Nanobody mutations against a VOC domain-containing protein from Allobranchiibius

The target was a VOC domain-containing protein from Allobranchiibius, possibly a single domain of it. Its site was a surface of beta strands and adjoining loops, where acidic side chains lay among histidines and aromatic rings. All structures and binding effects here were computed, not measured, and may be mistaken.

Target sequence: MTQNTEPHAIQGAPSYIELGVEDADRARAFYGALFGWRMNGAAGPGQASTGGLNIGIHDHDPSSLLEVFFTVHDLDSAIAKVAELGGRIVGDIHAESAEFGRWVECDDDQGVRFGLRQPAG

Starting nanobody: QVQLQESGGGLVQAGGSLRLSCAASGNTSDIHRMGWYRQAPGKEREFVAGITTRGSLYADSVKGRFTISRDNAKNTVYLQMNSLKPEDTAVYYCAASVRIGGKEYWGQGTQVTVSS

The predicted pose of the binder on its target:
Amino acid sequence: MTQNTEPHAIQGAPSYIELGVEDADRARAFYGALFGWRMNGAAGPGQASTGGLNIGIHDHDPSSLLEVFFTVHDLDSAIAKVAELGGRIVGDIHAESAEFGRWVECDDDQGVRFGLRQPAG
Amino acid sequence: QVQLQESGGGLVQAGGSLRLSCAASGNTSDIHRMGWYRQAPGKEREFVAGITTRGSLYADSVKGRFTISRDNAKNTVYLQMNSLKPEDTAVYYCAASVRIGGKEYWGQGTQVTVSS
């Protein structure tokens, strides 16, 4: 029987993207024209959606990067596994929220930055 | 909800220094970026400096004179303002953006006045 699970709820699936740019209005225009992302609000920083995945757009953001967050069903277990595999936690483990859940940033064993999130529920 | 409280404003002579602080409280775990903006009388609010875990960004008018930094343990960001000029006179606002939705939260502002 084919599972009836949202793609972003599958263990290890990408489920959120941070987009850090200097100018959020330019990013809205660029990605809106390129991909047709649905955007909240009229201007500035905000949230975009591909229909299956949310993207946070941040203004005046020196990162200039896309950072992917992956879903895990048990954040504490995943954190322990990251350390076991030679990676590391970056910063704090963040408190659960209704929409994003618990989350943390990590570096893998080669220094590649990514996020882990455990959705609420 | 994130609450932001600025402090450290005041009156200073041209060429002097001030250090502004902005303490974040509430749901601070979701904060991605913190920064400073300023608004002089009769002018639009403008970006001054911002910081994330990956670095900092400055408006051209303050580069080399202002430095933003963050104390993660205290959820506090600072703006060290050196070589102050009369044109730096403004109300300085702290802002924080959170990851979900890019929503911004703002402090009530602190007055900086630079006399010639």

Residues are numbered sequentially along each chain, not by an antibody scheme. At the start, the nanobody's CDR3 lay against the target's Y16, E18, F100, W103 and E105. CDR1, CDR2 and the framework residues Y37 and F47 gathered around the target's H58 and the loop after it.

The first design changed I to V at position 100 in CDR3, where isoleucine packed on the target's Y16 and F100. Predicted binding was about the same, so the starting design stayed. Valine kept F100 and traded Y16 for the target's E99, suggesting that a smaller side chain could settle here.

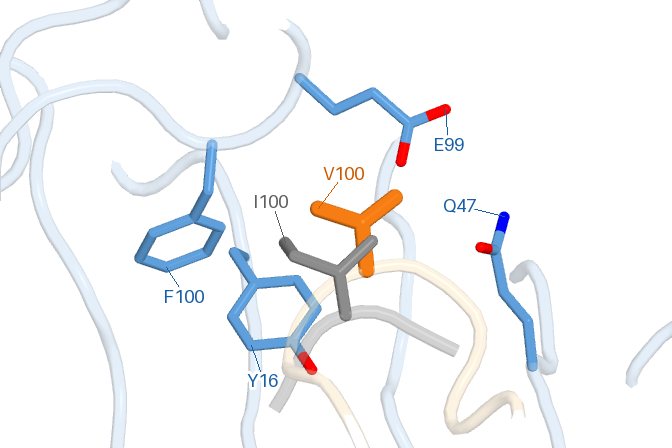
I to V at position 100, with the old side chain in gray, the new one in orange and target Y16, Q47, E99 and F100 in blue. Here and below, any dashes link polar atoms that lie close in one sampled model; a bond that most other predictions lack is treated as absent in the text.

Next came I to N at position 100, putting a polar amide against the same two target rings. It too scored level with the start and was not kept. Asparagine packed only on F100, while CDR1 gained hydrogen bonds to the target's W103 and S97, which may have offset contacts lost elsewhere.

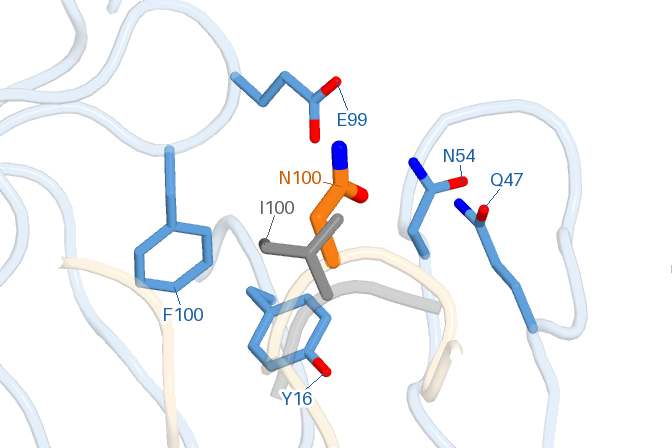
I to N at position 100, with target Y16, Q47, N54, E99 and F100.

The mutation S to E at position 97 replaced a CDR3 serine that only grazed the target's H58. This was predicted to improve binding and became the best design so far. Glutamate packed on the target's P45 and H58 and hydrogen bonded to H58 and the D59 backbone, apparently reaching partners too distant for serine. The nanobody's R99 also gained a salt bridge to target E67.

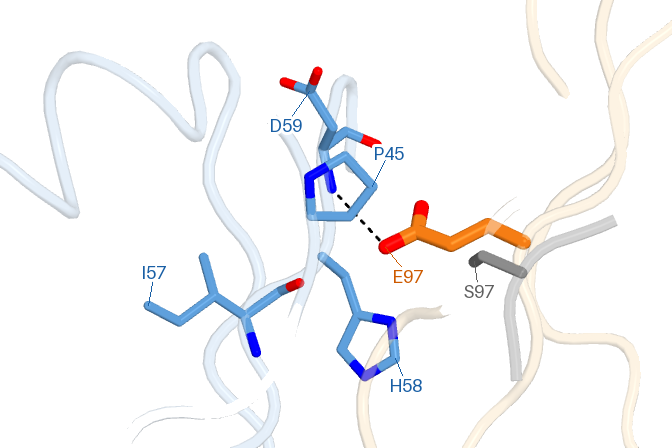
S to E at position 97, with target P45, I57, H58 and D59.

Three CDR3 mutations were then combined: V to N at position 98, R to W at position 99 and E to V at position 104. On the target, V98 had brushed H58, R99 had packed on W103 and formed salt bridges with E18, E67 and E105, and E104 had rested on P45. By the model, the result was less likely to bind, and it was dropped. Tryptophan packed on E18 and W103 without those salt bridges, and the nanobody's E97 lost its bond to the D59 backbone. No single mutation could be blamed.

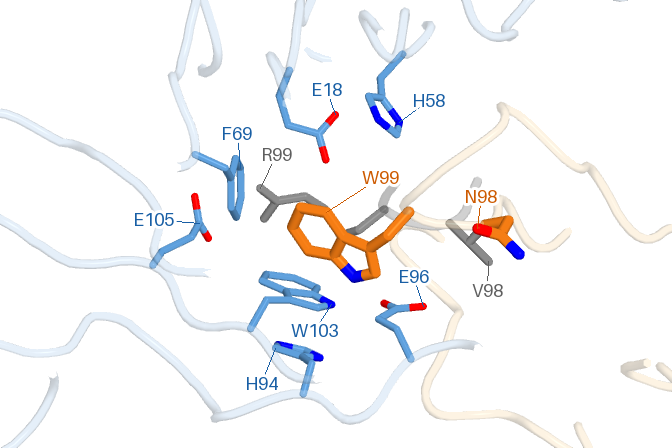
R to W at position 99 and V to N at position 98, with target E18, H58, W103 and E105.

The following design changed G to F at position 102, a CDR3 glycine in light contact with the target's P45, G46, I57 and H58. It scored far below the best design so far and was discarded. The model could not place the nanobody with confidence; probably this close approach left no room for a ring.

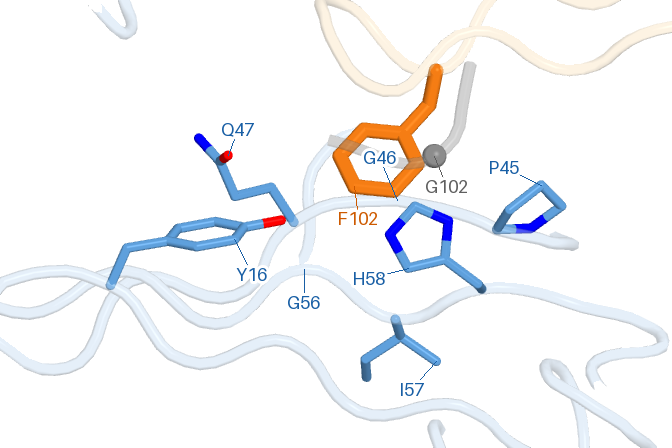
G to F at position 102, with target P45, G46, I57 and H58.

In CDR1, H to R at position 32 replaced a histidine that packed on the target's H58 and hydrogen bonded to D61. The change was computed to be unfavorable and was not kept. Arginine made salt bridges with the target's E18 and D61, but the nanobody's R99 lost E67, and I100 lost a backbone bond to E18. The longer side chain may have disturbed CDR3.

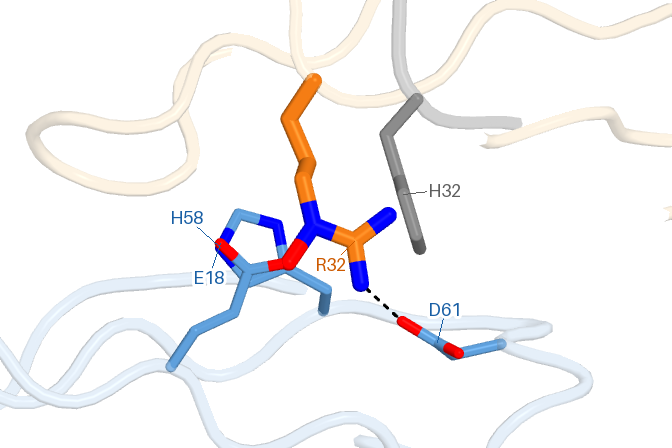
H to R at position 32, with target E18, H58 and D61.

With E to T at position 97, the run revisited the glutamate touching the target's P45, H58 and D59. This was predicted to impair binding, so glutamate stayed. Threonine only packed on H58 and, like serine, seemed too short to make the hydrogen bonds.

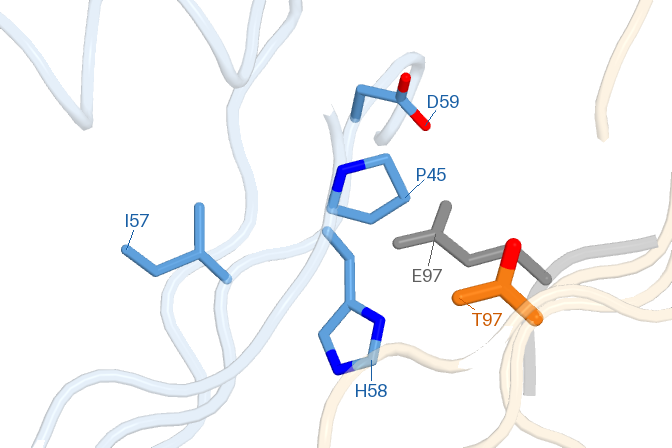
E to T at position 97, with target P45, I57, H58 and D59.

One design combined S to R at position 56, R to K at position 99 and G to F at position 101. S56 in CDR2 had skimmed the target's P62, R99 had paired with the acidic cluster, and the G101 backbone had bonded to target Y16 and Q47. Predicted binding hardly moved, and the set was left behind. Lysine kept the salt bridges to E67 and E105, phenylalanine packed on the target's Y16, Q47, E99 and F100, and R56 stayed peripheral. Gains and losses may have cancelled.

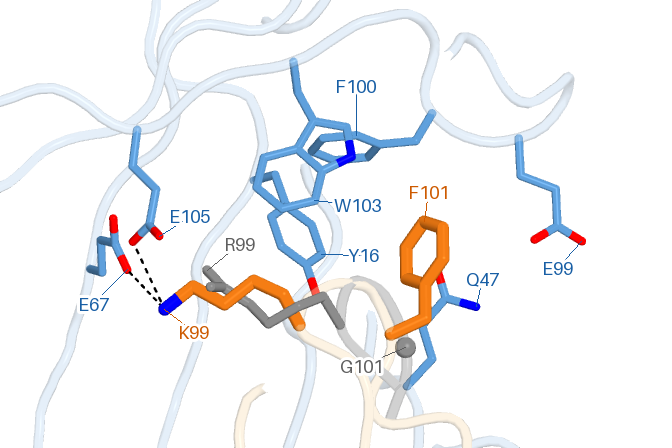
R to K at position 99 and G to F at position 101, with target Y16, Q47, E67, F100 and E105.

Then came D to N at position 30, a CDR1 aspartate at the fringe of the target's H94. The design scored above the best design so far and replaced it. Asparagine hydrogen bonded to the target's H94 and E96. Removing the negative charge plausibly let it approach that glutamate.

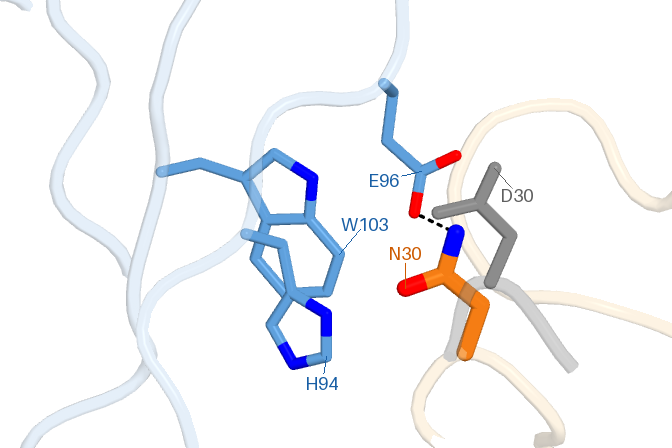
D to N at position 30, with target H94, E96 and W103.

The mutation H to L at position 32 put a nonpolar side chain where histidine met the target's H58 and D61. The model made this design far less likely to bind, and it was set aside. Leucine packed on target E18 and H58 but could not bond to D61, and the nanobody's R99 lost its salt bridges to E67 and E105. Taken with the arginine result, this suggested that both histidine's shape and its polarity mattered.

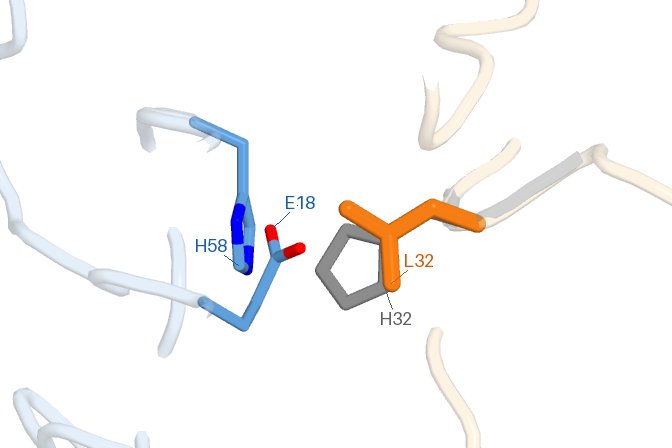
H to L at position 32, with target E18 and H58 and the old binder laid onto the new pose.

In CDR2, R to N at position 54 removed an arginine that packed on the target's S63 and L65, near the like-charged R113. The computed effect was neutral, so arginine remained. Asparagine touched only S63, and relief from repulsion perhaps balanced the lost packing.

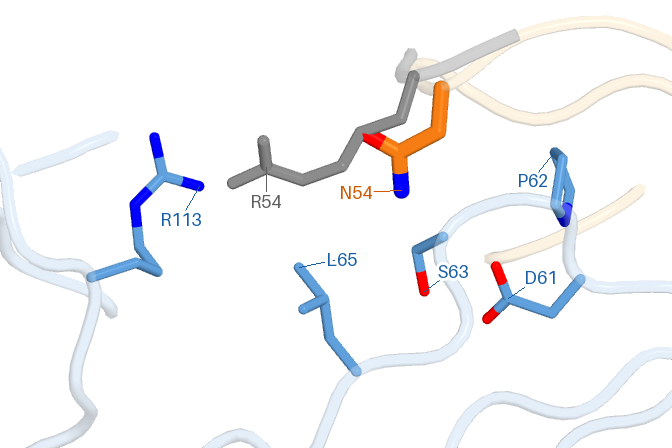
R to N at position 54, with target S63, L65 and R113.

Next was I to Y at position 100, where isoleucine by now packed on the target's Y16, F69, F100 and W103 and made a backbone bond to E18. Predicted binding was impaired, and isoleucine was retained. The pose shifted: tyrosine bonded to the target's N54 and left F69 and W103, while the nanobody's G101 lost its bond to Y16. Since smaller residues had been tolerated, bulk was the likely problem.

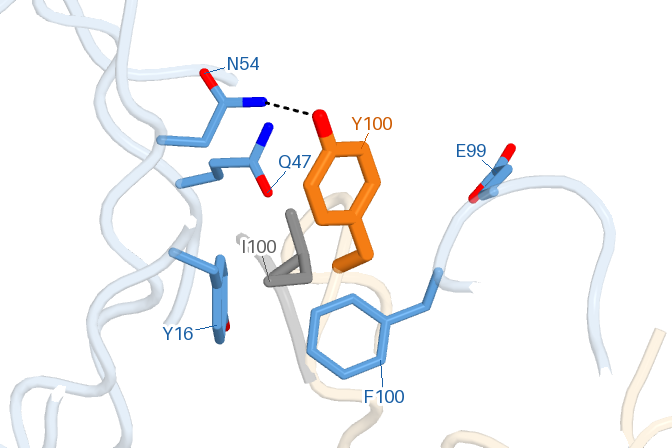
I to Y at position 100, with target Y16, N54, E99 and F100 and the old binder laid onto the new pose.

Another design joined S to W at position 29, R to L at position 54 and G to L at position 55. S29 had lightly touched the target's D92 and H94, R54 had lain on S63 and L65, and G55 had grazed P62. The combination was computed to be strongly unfavorable and was abandoned. Tryptophan packed on target H94 and W103 and L55 on P62, while L54 held no lasting contact and the nanobody's L57 left target E22. These contacts did not explain so large a drop.

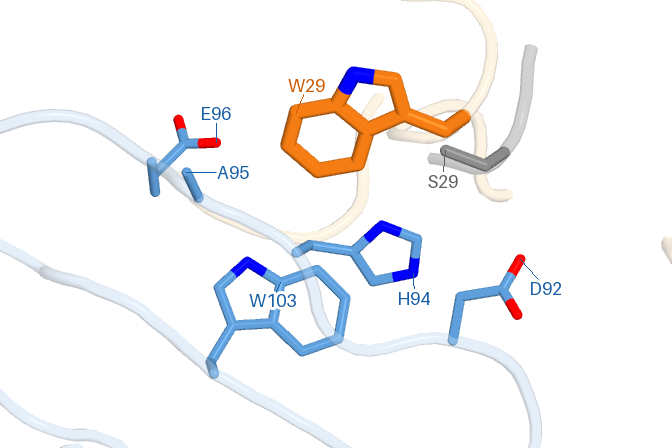
S to W at position 29, with target D92, H94 and W103.

The mutation R to E at position 33 reversed the charge of a CDR1 residue that packed on the target's D59 and H60 and bonded to the D59 backbone. It scored below the best design so far and went no further. Glutamate scarcely reached H60, and was probably repelled by the loop's aspartates.

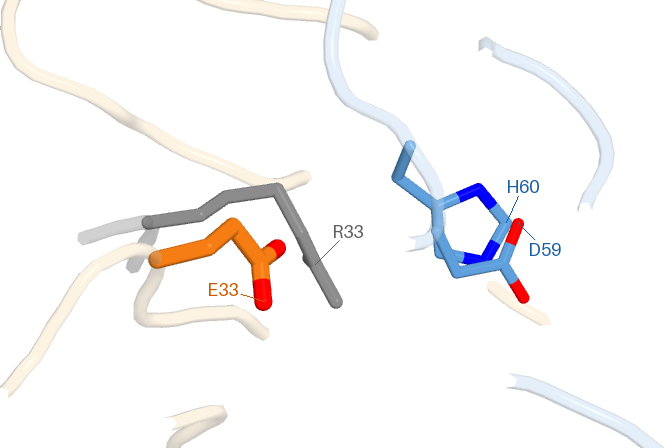
R to E at position 33, with target D59 and H60.

The next design made R to V at position 33, T to N at position 52 and R to M at position 99. R33 had held the target's D59 and H60, T52 in CDR2 had brushed D61 and P62, and R99 had paired with E18, E67 and E105. The model found it more likely to bind, and all three were carried forward. On the target, valine packed on D61 and P62, asparagine hydrogen bonded to D61 and S63, and methionine lay across E18, F69, W103 and E105. Credit could not be divided, but neither arginine was indispensable in this combination.

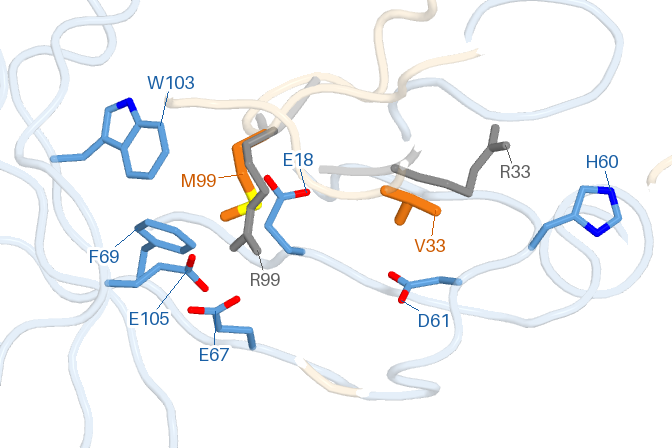
R to M at position 99 and R to V at position 33, with target E18, D61, F69, W103 and E105.

Back in CDR3, E to R at position 104 changed a glutamate that rested on the target's P45. The reversal was computed to be favorable, giving a new best design so far. Arginine kept P45 and added a salt bridge to target D59, and the nanobody's G102 gained a backbone bond with target G46. A positive charge seemed to suit this acidic edge.

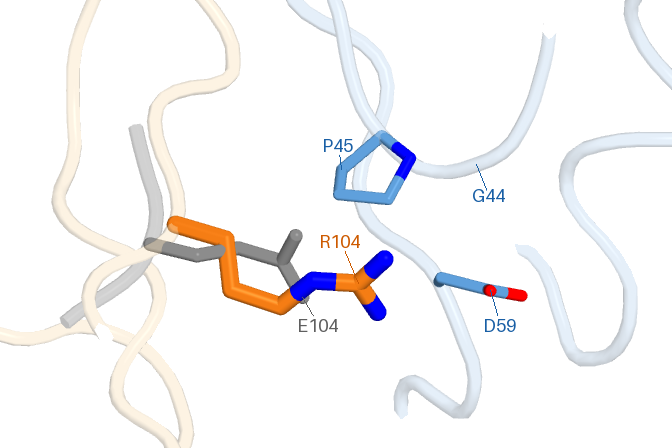
E to R at position 104, with target G44, P45 and D59.

In CDR2, L to R at position 57 replaced a leucine packed on the target's H60, D61 and P62. It scored about even with the best design so far and was not adopted. Arginine formed a salt bridge with target E22 and bonded to S64 and the D61 backbone, but gave up H60, apparently an even exchange.

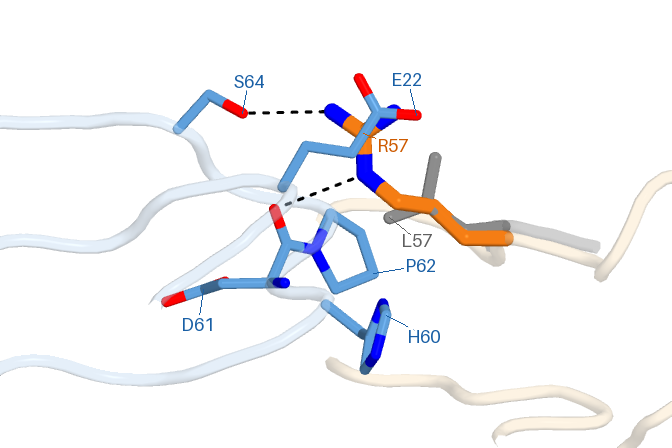
L to R at position 57, with target E22, H60, D61, P62 and S64.

The mutation E to N at position 97 shortened and neutralized the side chain that packed on the target's P45, H58 and D59 and bonded to the latter two. It was predicted to impair binding severely, and glutamate stayed. Asparagine still bonded to D59 but lost P45 and the hydrogen bond to H58, as threonine had. Glutamate's reach, and perhaps its charge, appeared to matter.

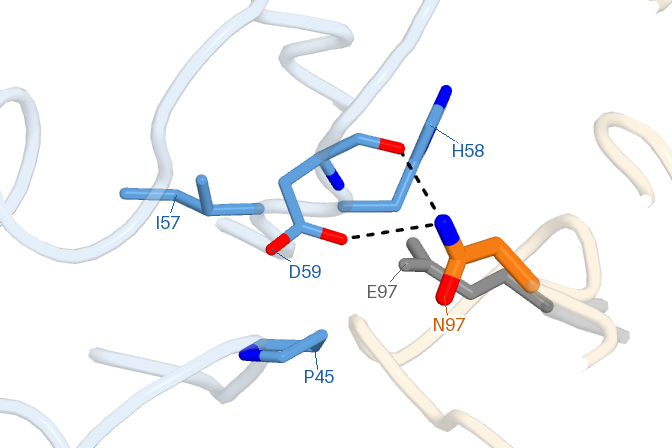
E to N at position 97, with target P45, I57, H58 and D59.

The best design overall was the one that introduced R104, and it carried N30, V33, N52, E97, M99 and R104. It scored far above the start, with a confidently modelled interface.

Final nanobody: QVQLQESGGGLVQAGGSLRLSCAASGNTSNIHVMGWYRQAPGKEREFVAGINTRGSLYADSVKGRFTISRDNAKNTVYLQMNSLKPEDTAVYYCAAEVMIGGKRYWGQGTQVTVSS

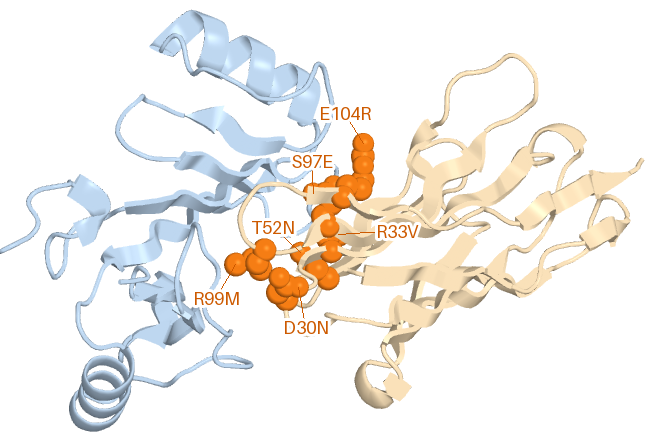
The final complex, with the target in pale blue, the nanobody in pale orange and side chains that differ from the start as orange spheres.

For this target, the predictions favored a firm hold on H58 and the loop after it. That came from the nanobody's E97, long enough to bond to both H58 and the D59 backbone, its H32 against H58 and D61, and its R104 paired with D59. Nanobody Y37, F47 and L57 covered target H60, with N52 bonding to D61 and S63. Over the target's aromatic patch, the model accepted a flexible side chain at nanobody position 99 and a modest one at 100, while glycine at 102 appeared to let the backbones meet. At position 30 it preferred a neutral amide to an acid, although in the final model that residue packed on target W103.

The predictions argued against short side chains at nanobody position 97, arginine or leucine at 32, glutamate at 33, tyrosine at 100 and phenylalanine at 102. Acidic as the site was, added salt bridges did not reliably improve predicted binding, and positive charge helped most clearly at 104, where the existing packing survived.